# Replacing residues in an antibody against a bacterial PUA domain

The antibody covers a patch of helices and loops on a bacterial PUA domain-containing protein. This surface mixes small and hydrophobic side chains with lysines and exposed backbone. All structures here are computer models, and the effects on binding are predicted from them rather than measured.

Target: LKTKGSMMIDTGAVAALHLGKSLLSVGVTGIEGDFHKGDAICILNTDKHEIARGLTNYAASDAKKIMGHKSSAFENILGYGGCAEMIHRDDLVLHAGKKS

Starting antibody Fv: VH: QVQLQESGPGLVKPSQTLSLTCTVSAYSMSDDDKWNWIRQHPGKGLEWIGYIIFGELTFYNPSLKSRVTISRDTSKNQFSLKLSSVTAADTAVYYCARSNLVSPDESWGQGTTLTVSS VL: DIQMTQSPSSLSASVGDRVTITCRASQNVIGNFAWYQQKPGKVPKPLIYSISFLQSGVPSRFSGSGSGTDFTLTISSLQPEDVATYFCHQSTNLPSTFGAGTKLELK

Backbone model:
């Protein structure tokens, strides 16, 4: 699975992913790469270690505008209504320890 | 309307453990909620103590980490704060608060004053 | 830790004045920035979330703005009921931190 970029997430978001929750934009602290909706991206913890991969609901430019914000603000920020999740849990694959 | 109510002692002696409980009413705890403890020192600003979320995951202010434990009991719709080895510096108004990962909804208790004194 | 520095620490203004309170963060704050109002003897009340969005029931004379490290709360026309201490707050990075507050008084 080739990735087109990465998202760095905070410790709370890391814990939430391990419990089977979707990645919310409020937990995203950094974005790298140029990607489109549906592209695969790496998800990095605060030490920049890859812990998961997933399919983004937002292109890089929109993701940068909404990162750190709650989904209730997205329409005001983006000018359109979109998914509440940055990456839906059904589109996430967690790495089990030392996978690849 | 979500209501939060702090309960606990008003006076604690130095070196003892402070124990507070927040009772949540008119609302069942959900996986999107953060259950916070915050304190306010006399005549000063606010200090976040920590919160607990789904899966009983806790996050603490590093300044208090070695002394703080937050827990919750969803069957009683309650969450609690324990702060060990208190000193006069821990005298403050202690608030419990609900915040939410998705919406701007936020609810605070009325606060309970703790005085640490011999 | 992200230190939040508010200025001024206190100010006096007359009814109808435009009031500006600033908050500077020691590191970039992304989205999870809020303002709280605390009237004397009362619990802090959420005022603005996500930098610029009013909490339910907050009068439109309040506004928030800013990005990066510099944030501003503005009251366009001060009313007597706005006498309070105002706190900024970030929760972008744990620990979440508050500014020391700005005490607003009537002249």

HC and LC denote the antibody's heavy and light chains, each numbered sequentially. Initially, HC Phe54 lies against target Ala16, Leu19 and Lys21, and LC Phe53 against target Ala73, Asn76 and Ile77. HC Asp31 forms a salt bridge with target Lys21, while LC Asn32 hydrogen-bonds to the backbone of target Val26 and Gly68. Each round modifies the best design so far, called the parent sequence.

## Round 1: HC G55L and F59G

Predicted affinity decreases with HC G55L and F59G, both in CDR-H2. In the parent sequence, HC Gly55 grazes target Leu19 and HC Phe59 covers target Gly12. The variant cannot be placed reliably on the target. Added bulk at the first position or the missing ring at the second could be responsible.

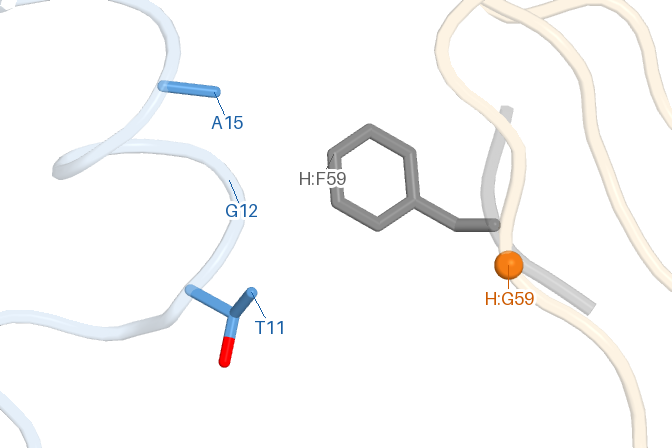
HC F59G beside target Thr11, Gly12 and Ala15, with the old side chain gray, the new one orange and target residues blue. Only one of the repeated predictions is pictured each time, with dashes for its possible hydrogen bonds; only those that persist from model to model count as bonds in the text.

## Round 2: HC G55T and LC T92I

Pairing HC G55T with LC T92I decreases predicted affinity. LC Thr92, in CDR-L3, originally brushes target Asp10 and Thr29, and the variant has no dependable binding mode. Glycine allows backbone shapes that threonine resists, while isoleucine removes a hydroxyl, so either replacement may contribute.

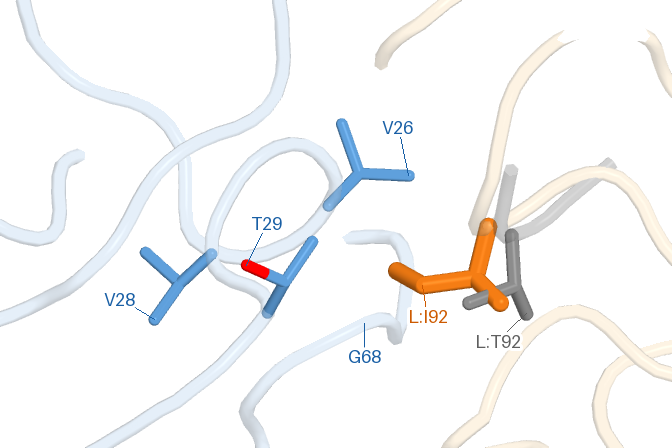
LC T92I with target Val26, Val28, Thr29 and Gly68.

## Round 3: LC I30V

LC I30V, in CDR-L1, brings a large increase in predicted affinity. Isoleucine rests against target Met67, whereas the smaller valine also reaches Thr29 and Gly68. LC Gly31 gains a backbone-to-backbone hydrogen bond with target Met67, and LC Thr92 settles against target Thr29. Removing one carbon apparently lets the loop sit closer. This variant becomes the parent sequence.

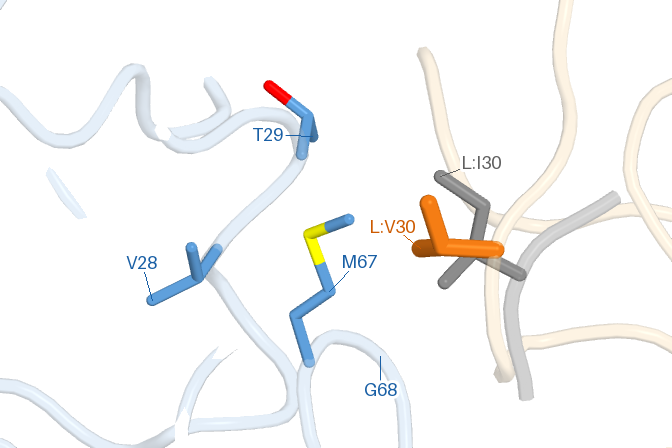
LC I30V with target Val28, Thr29, Met67 and Gly68.

## Round 4: LC V30T and N93Q

With LC V30T and N93Q, predicted affinity decreases. LC Thr30 keeps target Thr29 and Met67 but loses Gly68. LC Gln93 gives up asparagine's faint contact with target Thr29, and LC Thr92 also loses its packing there. Threonine resembles valine in shape, but its hydroxyl may suit this spot less well than a methyl.

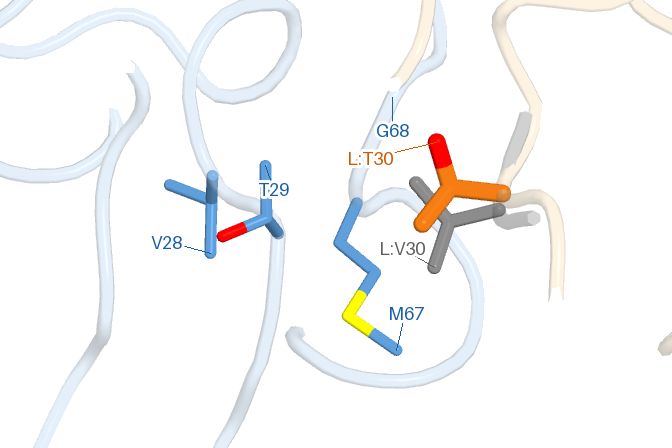
LC V30T with target Val28, Thr29, Met67 and Gly68.

## Round 5: HC G55M and LC T92D

Predicted affinity decreases sharply for HC G55M with LC T92D, and the modelled complex becomes uncertain. Methionine adds bulk near target Leu19, while aspartate puts a charge where threonine lay against target Thr29. Crowding and the cost of burying a charge are both plausible causes.

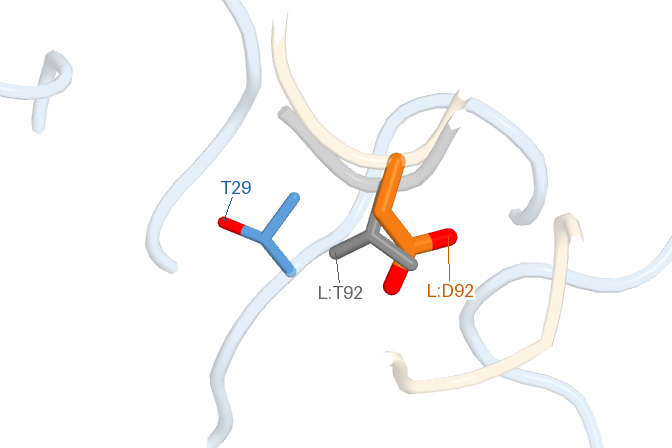
LC T92D beside target Thr29.

## Round 6: HC S103V and LC S50T

HC S103V and LC S50T together cause a large decrease in predicted affinity. In the parent sequence, HC Ser103 of CDR-H3 makes a backbone hydrogen bond with target Lys70, and LC Ser50 of CDR-L2 skims target His69 and Lys70. No reliable arrangement emerges for the variant, perhaps because branched side chains crowd this target loop.

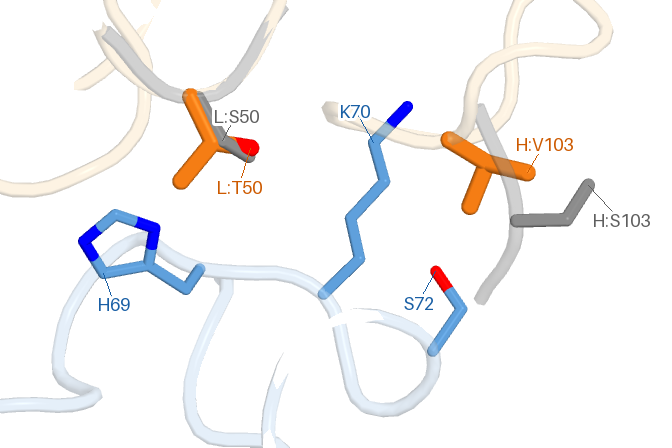
HC S103V and LC S50T, laid onto the parent's pose, with target His69, Lys70 and Ser72.

## Round 7: LC G31D

On its own, LC G31D greatly decreases predicted affinity. The glycine bonds backbone to backbone with target Met67, but with aspartate the antibody finds no convincing placement. Such a close approach probably leaves little room for a charged side chain.

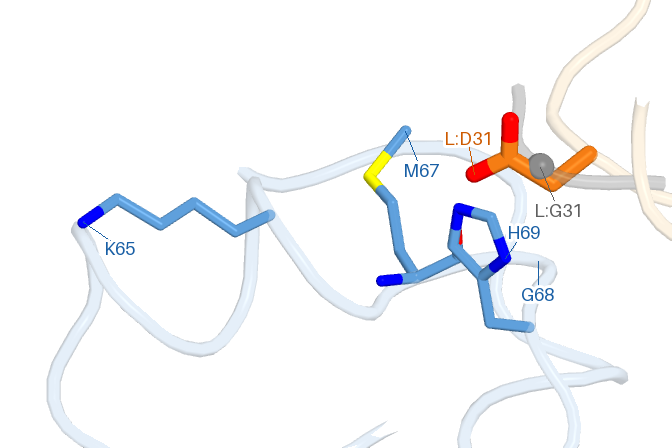
LC G31D with target Lys65, Met67, Gly68 and His69.

## Round 8: LC V30Y

A steep decrease in predicted affinity follows LC V30Y. Valine fits among target Thr29, Met67 and Gly68, whereas tyrosine leaves the binding mode unresolved. The ring is likely too large for this space.

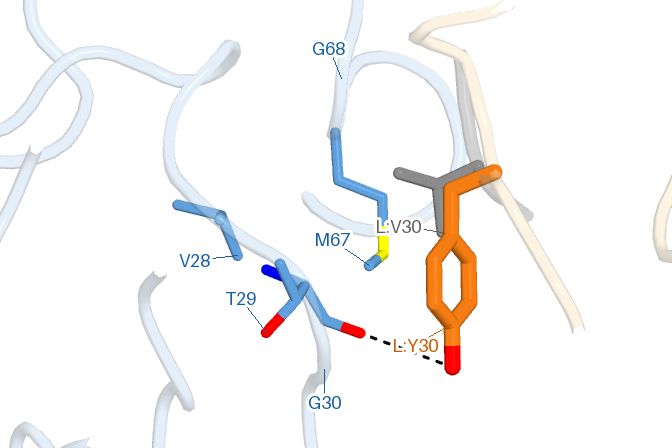
LC V30Y with target Val28, Thr29, Gly30, Met67 and Gly68.

## Round 9: HC F54Y and LC F33L

Combining HC F54Y with LC F33L decreases predicted affinity. HC Tyr54 retains target Leu19 and Lys21 but loses Ala16, suggesting that a hydroxyl fits this largely nonpolar patch poorly. LC position 33 makes no consistent target contact before or after, yet may matter indirectly, since neighboring LC Asn32 loses its packing against target Gly68.

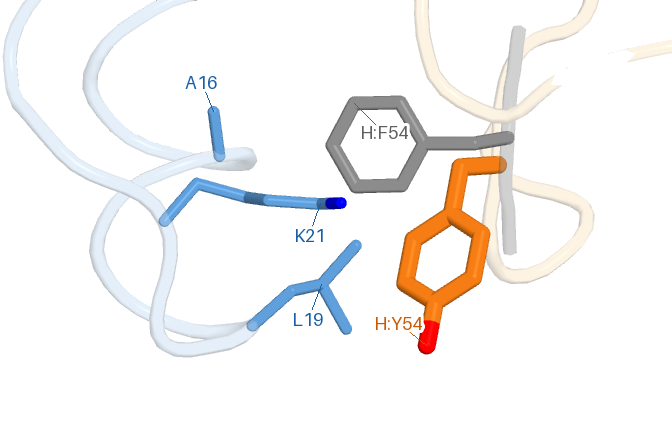
HC F54Y with target Ala16, Leu19 and Lys21.

## Round 10: LC S91D and N93R

Predicted affinity increases with LC S91D and N93R. Neither residue at LC position 91 engages the target consistently, and LC Arg93 trades a light touch on target Thr29 for equally light ones on Met8 and Thr46. HC Leu101 gains packing against target Val26, while LC Val30 loses target Gly68. These shifts do not clearly explain the gain. Both replacements are carried forward.

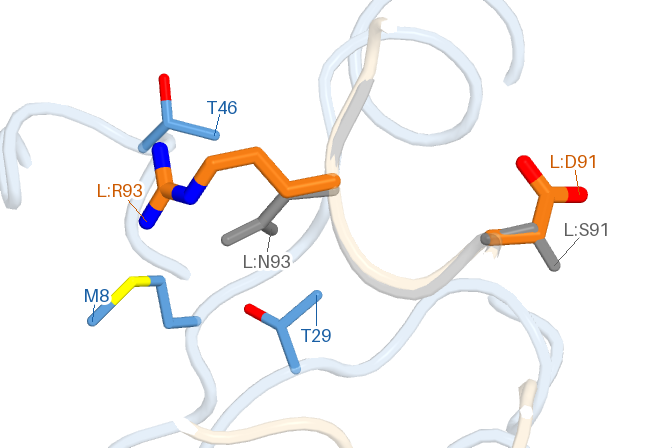
LC N93R and S91D with target Met8, Thr29 and Thr46.

## Round 11: HC L101M and P104Y

HC L101M with P104Y, both in CDR-H3, decreases predicted affinity substantially. HC Tyr104 lies against target Lys70 and hydrogen-bonds to its backbone, where proline only grazed it, and LC Ser50 gains a bond to target His69. However, HC Met101 loosens leucine's contact with target Val26, and LC Asn32 loses a hydrogen bond to the target Gly68 backbone. These losses, or the removal of a loop-stiffening proline, may outweigh the new bonds.

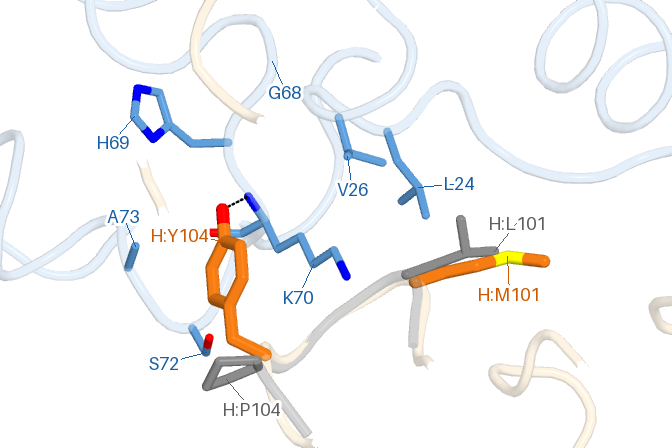
HC P104Y and L101M with target Leu24, Val26, Gly68, His69, Lys70, Ser72 and Ala73.

## Round 12: HC S99D and LC L94T

HC S99D and LC L94T increase predicted affinity. HC Ser99 has no lasting target contact, but aspartate forms a salt bridge with target Lys70. LC position 94 brushes target Thr11 either way. Meanwhile, HC Asp32 takes over the target Lys21 salt bridge from HC Asp31, and HC Leu101 shifts from target Val26 to Leu24. The new charge pair is a plausible explanation, although it is not tested alone. Both replacements join the parent sequence.

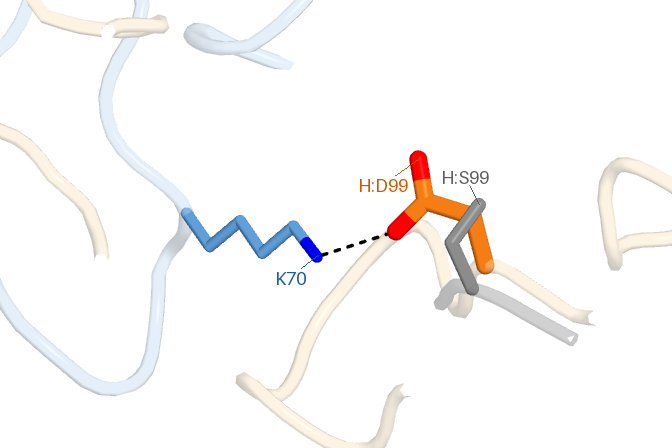
HC S99D beside target Lys70.

## Round 13: HC F59L and L101Y

Under HC F59L and L101Y, predicted affinity decreases. HC Phe59 now spans target Thr11 and Gly12, but leucine covers only Gly12. HC Tyr101 adds target Val26 to the Leu24 contact, and LC Ser50 bonds to target His69. That may not compensate for the reduced helix coverage and the loss of HC Asp32's salt bridge to target Lys21.

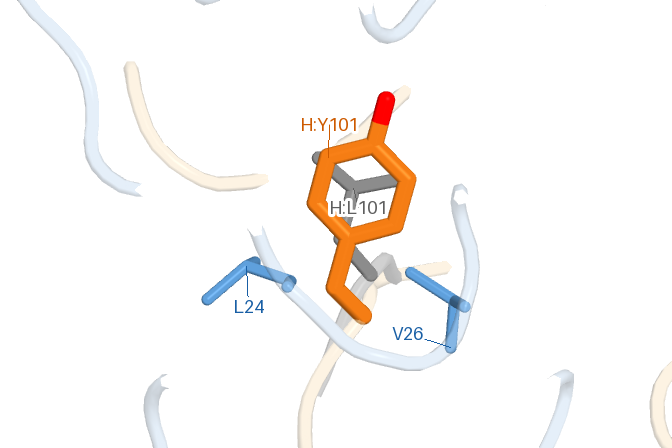
HC L101Y with target Leu24 and Val26.

## Round 14: LC S50D and F53V

Predicted affinity decreases markedly with LC S50D and F53V. LC position 50 stays against target His69, but valine loses the hold that LC Phe53 has on target Ala73, Asn76 and Ile77. Uncovering this helix is the likelier cause, though the added charge may contribute.

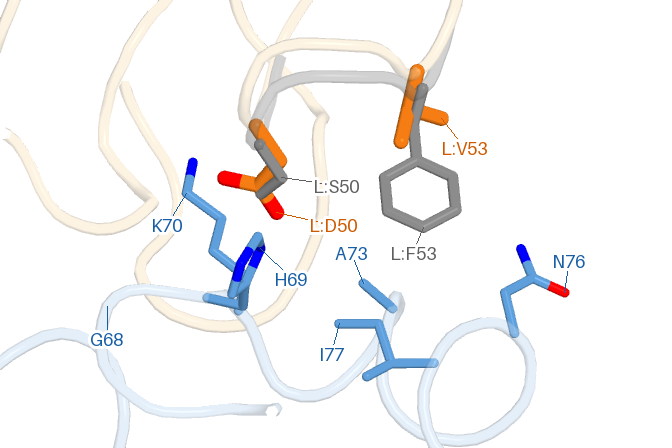
LC S50D and F53V with target Gly68, His69, Lys70, Ala73, Asn76 and Ile77.

## Round 15: HC Y51N and LC T92L

The pair HC Y51N and LC T92L produces a large decrease in predicted affinity. HC Asn51, in CDR-H2, loses tyrosine's marginal contact with target Gly12. LC Leu92 still meets target Thr29, but LC Gly31 loses its backbone bond with target Met67, possibly because the larger leucine displaces CDR-L1.

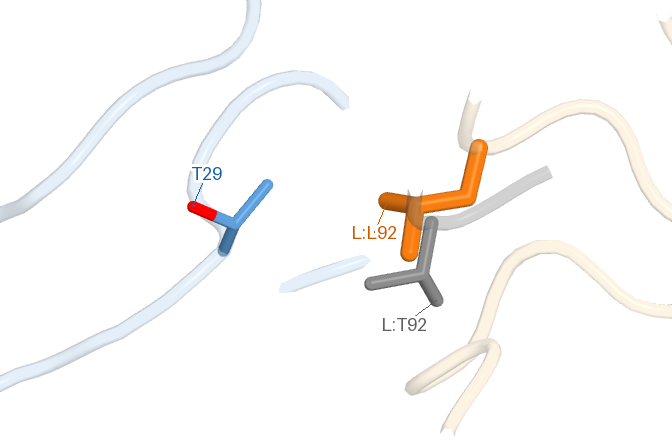
LC T92L beside target Thr29.

## Round 16: HC S103T and LC V30I

HC S103T with the reversion LC V30I decreases predicted affinity. HC Thr103 preserves the backbone bond with target Lys70, and LC Ser50 gains a bond to target His69. LC Ile30 touches target Thr29, Met67 and Gly68, where valine now holds only Met67. Yet LC Thr92 loses target Thr29 and LC Phe53 loses target Ala73, so the larger residue may gain contacts at its neighbors' expense.

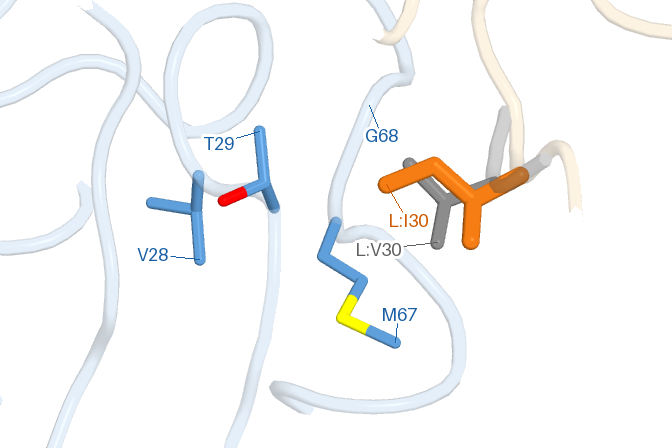
LC V30I with target Val28, Thr29, Met67 and Gly68.

## The resulting design

The best design comes from round 12 and carries HC S99D with LC I30V, S91D, N93R and L94T. Its modelled interface is confident, and its predicted affinity is far above that of the starting antibody.

Final antibody Fv: VH: QVQLQESGPGLVKPSQTLSLTCTVSAYSMSDDDKWNWIRQHPGKGLEWIGYIIFGELTFYNPSLKSRVTISRDTSKNQFSLKLSSVTAADTAVYYCARDNLVSPDESWGQGTTLTVSS VL: DIQMTQSPSSLSASVGDRVTITCRASQNVVGNFAWYQQKPGKVPKPLIYSISFLQSGVPSRFSGSGSGTDFTLTISSLQPEDVATYFCHQDTRTPSTFGAGTKLELK

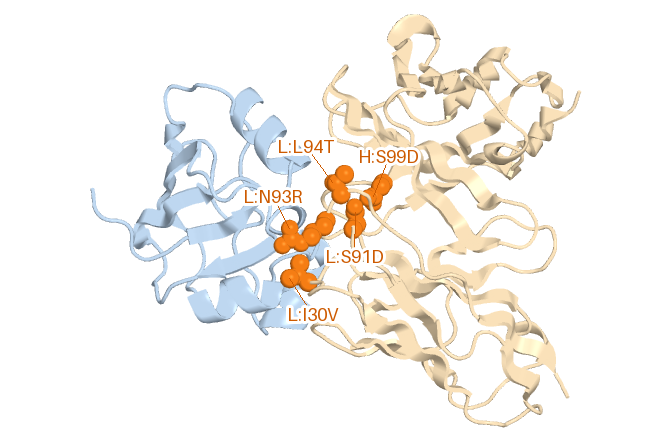
The final complex, with the target pale blue, the antibody pale orange and side chains that differ from the start as orange spheres.

## What the predictions favor

The predictions favor a close fit to the target backbone from Met67 to Ser72. LC Gly31 and Asn32 hydrogen-bond along this stretch, as do HC Asn100, Val102 and Ser103. The clearest preferences, shown by single replacements, are for compact, nonpolar valine at LC position 30 and for glycine over aspartate at LC position 31.

Around this core, the favored design covers the target helices with phenylalanines at HC positions 54 and 59 and LC position 53, and sets HC Leu101 against target Leu24. Acidic HC Asp32 and Asp99 meet target Lys21 and Lys70.

Paired replacements give weaker grounds for caution: predicted affinity decreases in every variant that enlarges HC Gly55, replaces LC Thr92 or shrinks an interface phenylalanine. Above all, the models argue against bulk or charge where CDR-L1 meets the target backbone.